# Design review: a minibinder for the Nisaea DUF1971 domain

A phenylalanine on one of the target's β-strands sits where the binder's helix and strand arrive together, and side chains from both rest against its ring. The target is a DUF1971 domain-containing protein from Nisaea, possibly one domain of a longer chain, and the design is an 83-residue minibinder. All structures and binding outcomes here are computed predictions, not measurements.

Target sequence: MSTGTGARPALPPGAQHYSSSPRFTEVTVPAKLTGLHRTKPGVWGRLVVEEGALTFIEPGPAEYTDRLAAGEVEVIAPERPHRVAVDGPVVFLVEFYRE

Starting binder: QRREREVRSDDDLRRLFEEMVREHPGAYDFVRVAVRRFAAARGGGASEDEARRILRSIVEQLYRYLRFLEHMYFDSGAERRQQ

Predicted starting complex, target first:
């Protein structure tokens, strides 16, 4: 379930996975991820929810929010400010891709 | 062999943990559950080898977390205060 305007980013066809975060839970998620952050130039992310749910947020004049449940993914384009809101049980990780 | 000695001693692991947390104060929250498990194991009579394995796992988790952070920029409180 999402809100906001504009087309959502998709991984470029040639992007390759090169790194993954550890798994995080509602107990271990760091404030760095619930605060505003962005990937470095050229770094794509896939926010992968394995259990429970969380909310992905891109702030701005047309704020985008997306509630992700188990099995759902959000693609994170390079350099776009975002954060997660964790208000219940969840297991998630971030996969990093580059062209 | 040298790398094994540097990583396997309890004092080396403790020093590395302390250094990593000092350099990244928020990282402790990531490993807090594992640290509690380590303390419980020590109080429950865990062997020296078992305690070392747990401590190594904590350091490795912390290391993976710090490498994960290298892909991103974060909004810092210090930057906000300057504005």
């Amino acid at each position: 379930m999402s809100t906001g305007t504009g087309a959502r980013p998709a991984l470029p066809p040639g992007a390759q996975h090169y790194s993954s975060s550890p798994r995080f839970t509602e107990v271990t998620v760091p404030a760095k991820l619930t605060g505003l952050h962005r990937t470095k130039p050229g770094v794509w992310g896939r926010l992968v929810v394995e259990e429970g749910a969380l909310t992905f947020i891109e702030p701005g004049p047309a704020e985008y929010t997306d509630r992700l449940a188990a099995g759902e993914v959000e693609v994170i384009a390079p350099e776009r400010p975002h954060r997660v809101a964790v208000d219940g049980p969840v297991v998630f990780l971030v996969e990093f891709y580059r062209e | 062999q040298r790398r094994e000695r540097e990583v396997r001693s309890d004092d080396d692991l403790r020093r590395l943990f302390e250094e990593m947390v000092r350099e990244h104060p928020g990282a402790y929250d990531f490993v807090r559950v594992a640290v509690r498990r380590f303390a419980a194991a020590r109080g429950g009579g865990a062997s020296e080898d078992e305690a070392r394995r747990i401590l190594r796992s904590i350091v490795e988790q912390l290391y993976r977390y710090l490498r994960f952070l290298e892909h991103m920029y974060f909004d810092s409180g210090a930057e906000r205060r300057q504005q």

That phenylalanine is target F96, which forms a hydrophobic patch with target F24, L33 and V94. In the starting model, binder helix 3 covers the patch, helix 2 reaches its rim, and binder residues 71 to 75 make backbone hydrogen bonds with target K40, R38 and L36. Each candidate mutates the binder and is compared with the parent sequence, meaning the best design up to that point.

## The hydrophobic patch and its rim

The complex formed with the binder bearing F68I is predicted to be far looser than with the parent sequence. Binder F68, on helix 3, spans target S21, P22, F24, L33, V94 and F96, whereas the isoleucine candidate cannot be placed reliably. Isoleucine is hydrophobic too, but it is shorter and branches next to the backbone, so it probably cannot fill the same space. F68 stays.

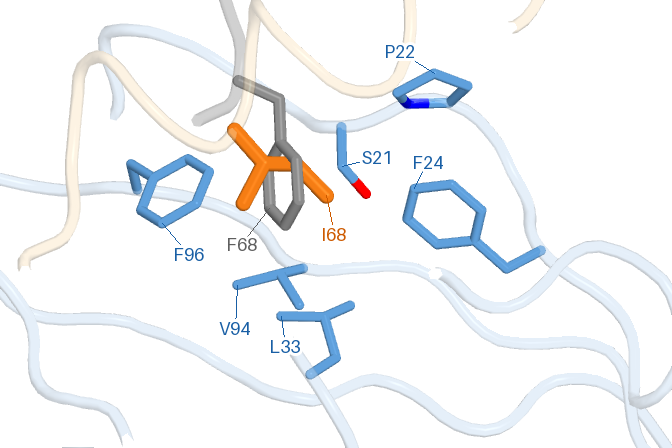
F68I among target S21, P22, F24, L33, V94 and F96, with the old side chain in gray, the new one in orange and target residues in blue. These views use one predicted model apiece and draw its polar contacts as dashes; only those that persist from model to model count as bonds in the text.

In silico, the G26D candidate's affinity improves over the parent sequence. The glycine, on helix 2, has no consistent partner, while the aspartate lies against target K32. A carboxylate beside a lysine plausibly adds electrostatic attraction and widens the interface. G26D is carried forward.

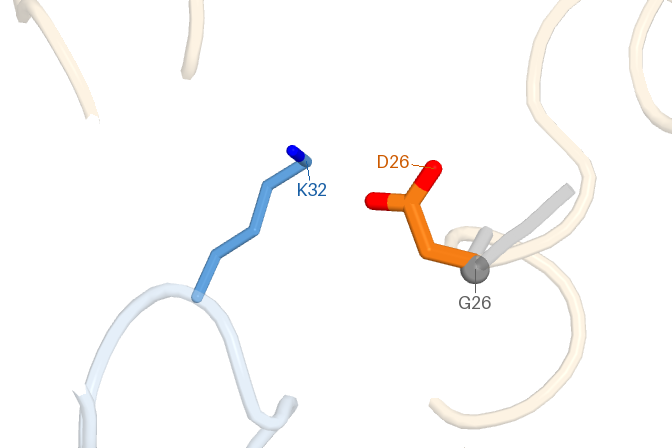
G26D beside target K32.

The bottom line on F30Y with F68I is much poorer predicted binding. In the parent sequence, binder F30 on helix 2 touches target P22, F24 and T28, next to the patch that binder F68 covers. With both mutated, no dependable bound arrangement emerges. F68I alone already does comparable damage, so the tyrosine's own effect is unknown. Neither mutation is kept.

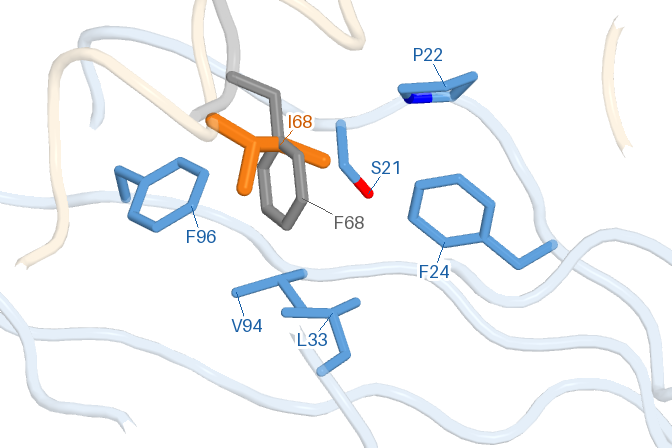
F68I, one of the paired mutations, with target S21, P22, F24, L33, V94 and F96.

## The strand edge and the loop beyond it

With D75F applied, modelled binding to the target is maintained. Binder D75, in the loop after the strand, touches target L36, hydrogen-bonds to its backbone and forms a salt bridge with target R38. Phenylalanine keeps the L36 interactions and replaces the salt bridge with packing against target H37, R38 and P81. The added surface may roughly repay the lost charge pair. The parent sequence stands.

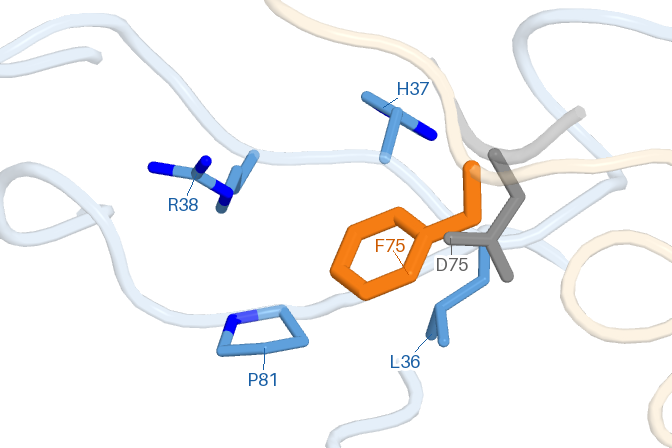
D75F with target L36, H37, R38 and P81.

For the binder in complex with the target, Y73D is predicted to be an affinity-neutral change. The tyrosine, on the binder's strand, lies along target R38 and K40. Aspartate instead forms a salt bridge with K40 and preserves the backbone bond to R38. Nearby, binder E70 loses its hydrogen bond to target K40, and binder D75 its packing on target L36. Gains and losses appear to cancel, and Y73 is retained.

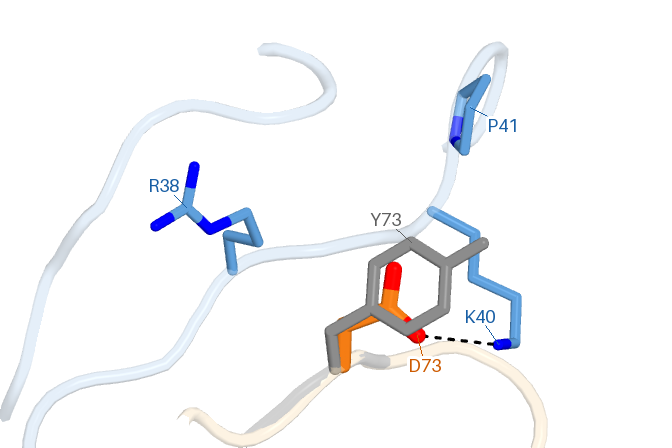
Y73D with target R38, K40 and P41.

The modelled complex with the binder bearing D75N is likely looser than with the parent sequence. Asparagine holds target L36 as aspartate does, but its neutral amide cannot form the salt bridge with target R38. Unlike phenylalanine, it brings no new packing in exchange, which could explain why these two uncharged replacements fare differently. D75 stays.

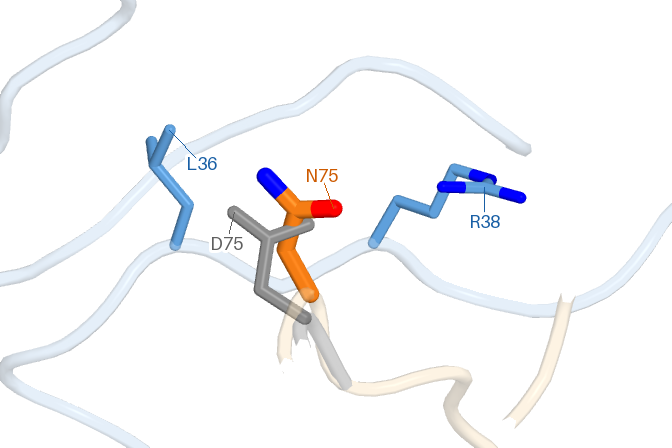
D75N next to target L36 and R38.

## Helix 3 and its neighbors

In silico, the affinity of the candidate with V33I and R64L declines steeply relative to the parent sequence. On helix 2, isoleucine turns a glancing contact with target V27 into a firmer one. On helix 3, however, arginine rests on target P22, whereas leucine only grazes target S20 and P22. Binder F30 also loses target F24. Weaker coverage of the patch's rim may be responsible, though the two mutations cannot be judged separately. Both are dropped.

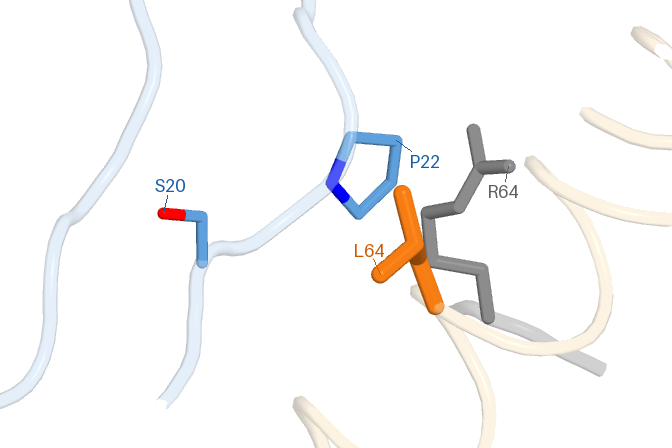
R64L near target S20 and P22.

The bottom line on M72Y with D75N is that predicted binding is essentially unaffected. Binder M72, on the strand, touches target R38 and T39, and tyrosine extends that reach to target H37 and F96. Asparagine again gives up the salt bridge with target R38, while binder H71 gains contact with target V43 and loses its hydrogen bond to target S19. Since D75N alone is unfavorable, the larger ring at 72 seems to compensate. The pair offers no net gain and is not adopted.

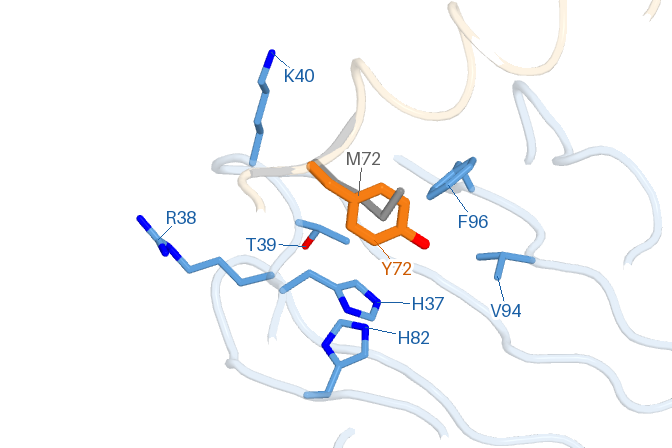
M72Y among target H37, R38, T39, K40, H82, V94 and F96.

With E70Y and F74L applied, binding is expected to be greatly reduced. In the parent sequence, binder E70 near the end of helix 3 makes a backbone hydrogen bond to target K40, and binder F74 on the strand lies against target K32 and H37. The candidate has no trustworthy placement, so its contacts cannot show which mutation is at fault. The parent sequence is unchanged.

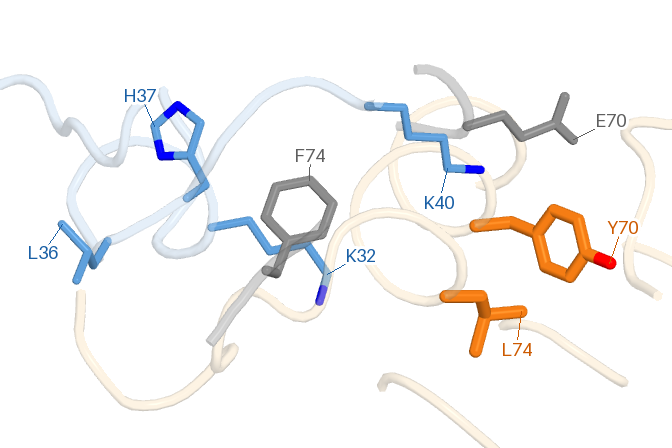
F74L and E70Y, overlaid on the parent sequence's pose, with target K32, L36, H37 and K40.

R64H is, by computation, a strongly affinity-reducing change. Binder R64 lies against target P22, and with histidine there the bound arrangement becomes uncertain. Taken with the candidate containing leucine, this suggests that the position suits a flexible side chain with an unbranched stem better than a ring or an earlier branch. It does not establish a need for positive charge. The mutation is set aside.

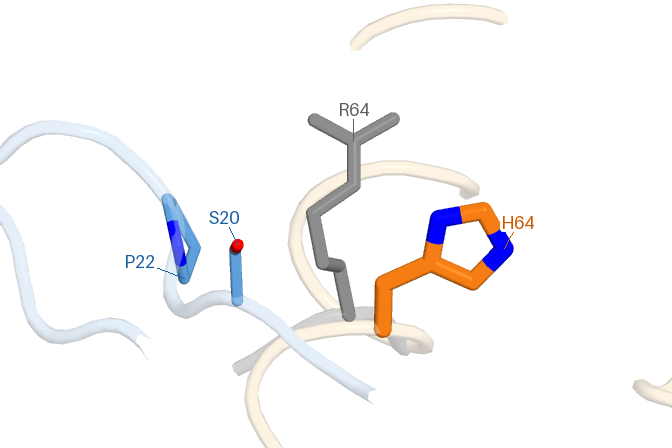
R64H with target S20 and P22.

## The C-terminal helix and the helix-to-strand junction

The predicted complex with the binder bearing Q82M is about as tight as with the parent sequence. Position 82 lies on helix 4, near the binder's C-terminus, and neither glutamine nor methionine makes a lasting contact with the target. Extra hydrophobic surface presumably gains nothing without a partner. Q82 is retained.

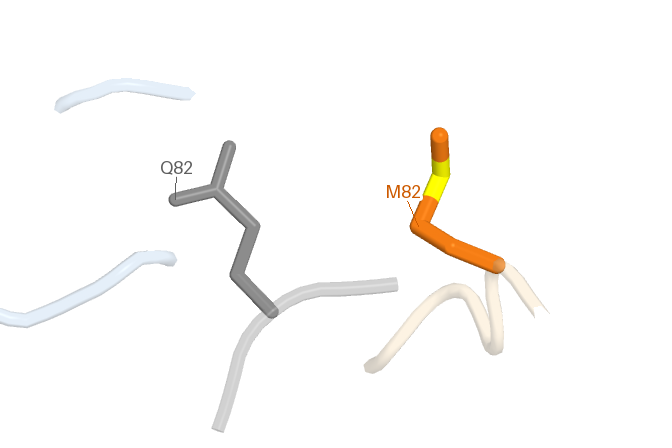
Q82M, with the old binder overlaid on the new pose and no target residue close enough to draw.

In silico, the H71N candidate's affinity is on par with the parent sequence. Binder H71, where helix 3 meets the strand, hydrogen-bonds to target Y18 and S19, rests on target Y18 and F96, and pairs with the backbone of target K40. Asparagine preserves all of this except the bond to S19, which therefore looks dispensable. H71 stays.

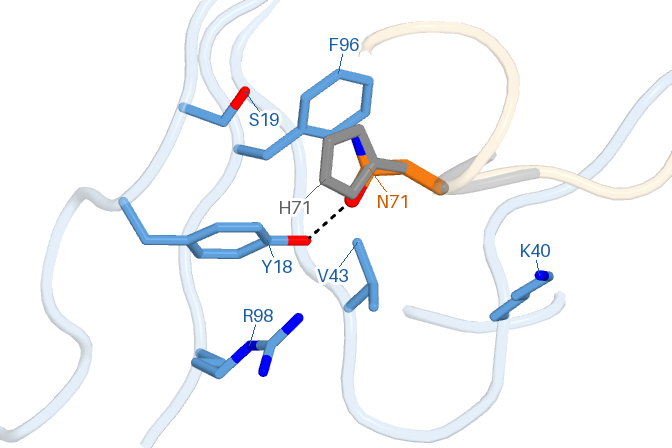
H71N among target Y18, S19, K40, V43, F96 and R98.

## Around the target's loop and short helix

The bottom line on V33H with F74Y is poorer predicted binding. Binder V33 only brushes target V27, while histidine settles against target T28. Tyrosine at 74 keeps target H37 but loses target K32. Elsewhere, binder R64, H71 and M72 gain contacts with target S21, V43 and H37 respectively, and binder H71 loses its bond to target S19. The lost K32 contact or the cost of burying polar groups may outweigh those gains, but neither mutation is isolated. Both are discarded.

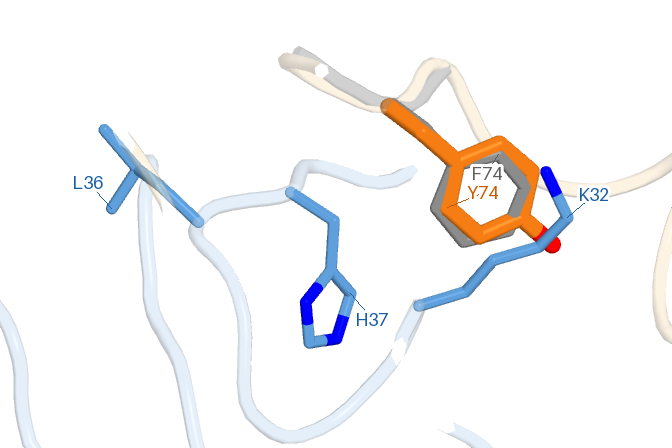
F74Y with target K32, L36 and H37.

With Y65R and Q82V applied, modelled binding is sharply reduced. Binder Y65, on helix 3, sits against target F24 and P30, binder Q82 has no regular partner, and the double mutant cannot be positioned with confidence. Y65R is the likelier cause, because it puts a charge where a ring meets nonpolar surface and position 82 tolerates methionine. That remains an inference, as neither mutation is tried alone. Neither is kept.

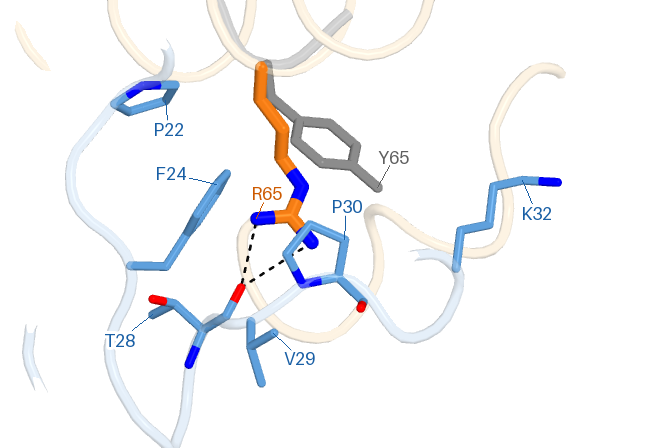
Y65R with target P22, F24, T28, V29, P30 and K32.

For the binder in complex with the target, D29P with L69M is predicted to be a strongly affinity-enhancing change. On helix 2, binder D29 has no stable contact, and proline lightly brushes target V27 and T28. On helix 3, binder L69 touches target K32, while methionine reaches target P30. The neighbors adjust too: binder D26 hydrogen-bonds to the backbone of target K32, binder V33 meets target T28, and binder R64 meets target S21, although binder H71 loses its bond to target S19.

The direct contacts seem modest for so large a gain. Proline's constrained backbone and methionine's flexibility may help both helices seat against the target, but the credit belongs to the pair. Both join G26D in the parent sequence.

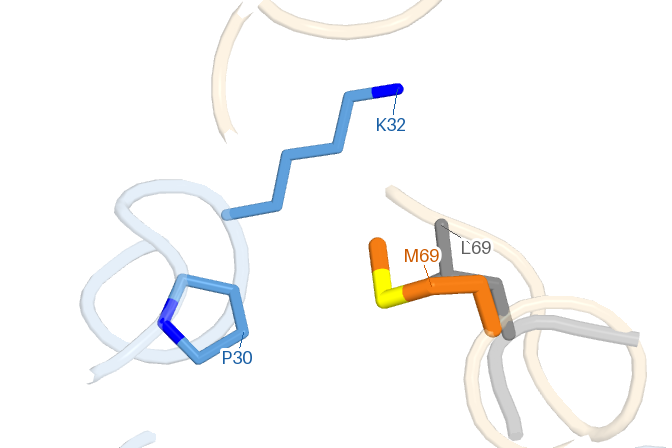
L69M beside target P30 and K32.

The complex formed with the binder bearing R64Q and F68M is predicted to be tighter than with the parent sequence. Glutamine keeps arginine's contacts with target S21 and P22. Methionine keeps phenylalanine's contacts with target S21, F24, L33 and F96, giving up V94. Binder D26 trades its bond to the backbone of target K32 for a salt bridge, and binder H71 again hydrogen-bonds to target S19 and now lies against it. Binder M69 loses target P30, and binder H71 loses target V43.

Evidently neither a charge at 64 nor a ring at 68 is required in this setting. Unbranched methionine can probably follow the patch in a way isoleucine cannot, although which mutation drives the gain is unresolved. Both are carried forward.

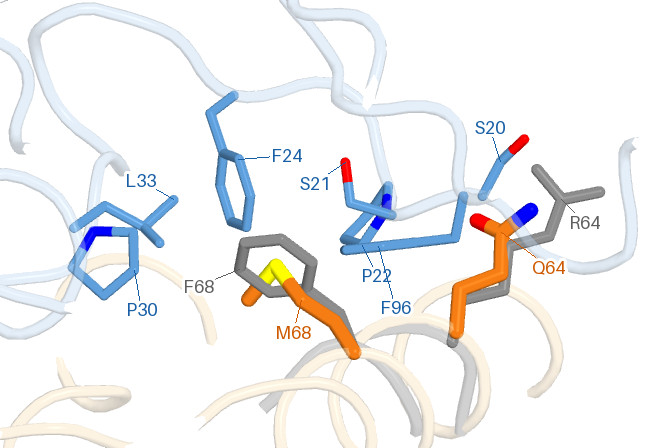
F68M and R64Q with target S20, S21, P22, F24, P30, L33 and F96.

In silico, the affinity of the candidate with V33A and Q61R declines relative to the parent sequence. Binder V33 rests on target T28 and binder Q61, on helix 3, rests on target P22. Both replacements only skim those partners, although binder D26 regains its bond to the backbone of target K32. Looser packing at either or both positions is a reasonable explanation, and the parent sequence stands.

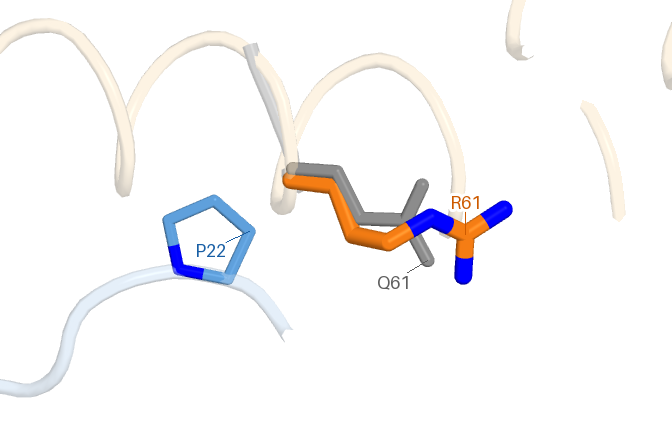
Q61R beside target P22.

## The interface as a whole

The best design carries G26D, D29P, R64Q, F68M and L69M. It is predicted to bind far better than the starting binder, and its interface is modelled with confidence.

Final binder: QRREREVRSDDDLRRLFEEMVREHPDAYPFVRVAVRRFAAARGGGASEDEARRILRSIVEQLYQYLRMMEHMYFDSGAERRQQ

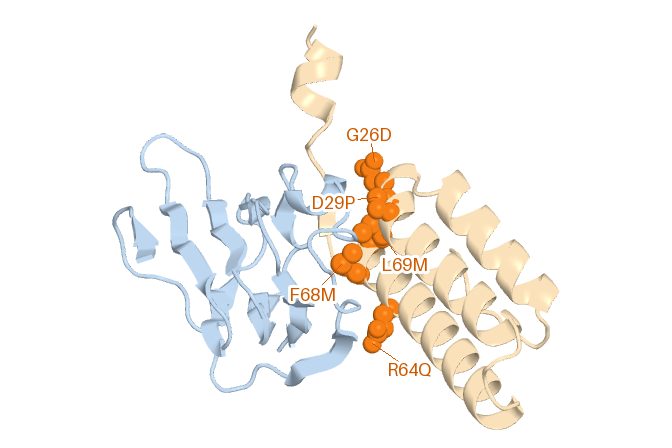
The whole final complex, with the target in pale blue, the binder in pale orange and side chains that differ from the start as orange spheres.

The predictions favor a binder that covers the hydrophobic patch with helix 3. Binder position 68 suits methionine or phenylalanine, reaching target F24, L33 and F96, and isoleucine should be avoided. The rings of binder F30 and Y65 are worth preserving around target P22 and F24. Position 64 suits glutamine or arginine, while histidine, and leucine within a pair, fare badly.

At the rim, the predictions favor an aspartate at binder position 26 facing target K32, and binder P29 and M69 together. Binder V33 and Q61 are best left in place, though the evidence comes only from paired mutations.

Along the strand, the favored designs keep their backbone pairing with target L36, R38 and K40, with some freedom in the side chains. Binder position 71 accepts histidine or asparagine, 73 accepts tyrosine or aspartate, and 72 appears to take tyrosine as well as methionine. Phenylalanine remains the safest choice at 74. Position 75 does best with an acid that pairs with target R38 or a ring that lies against it, so avoid removing that charge without adding packing in return.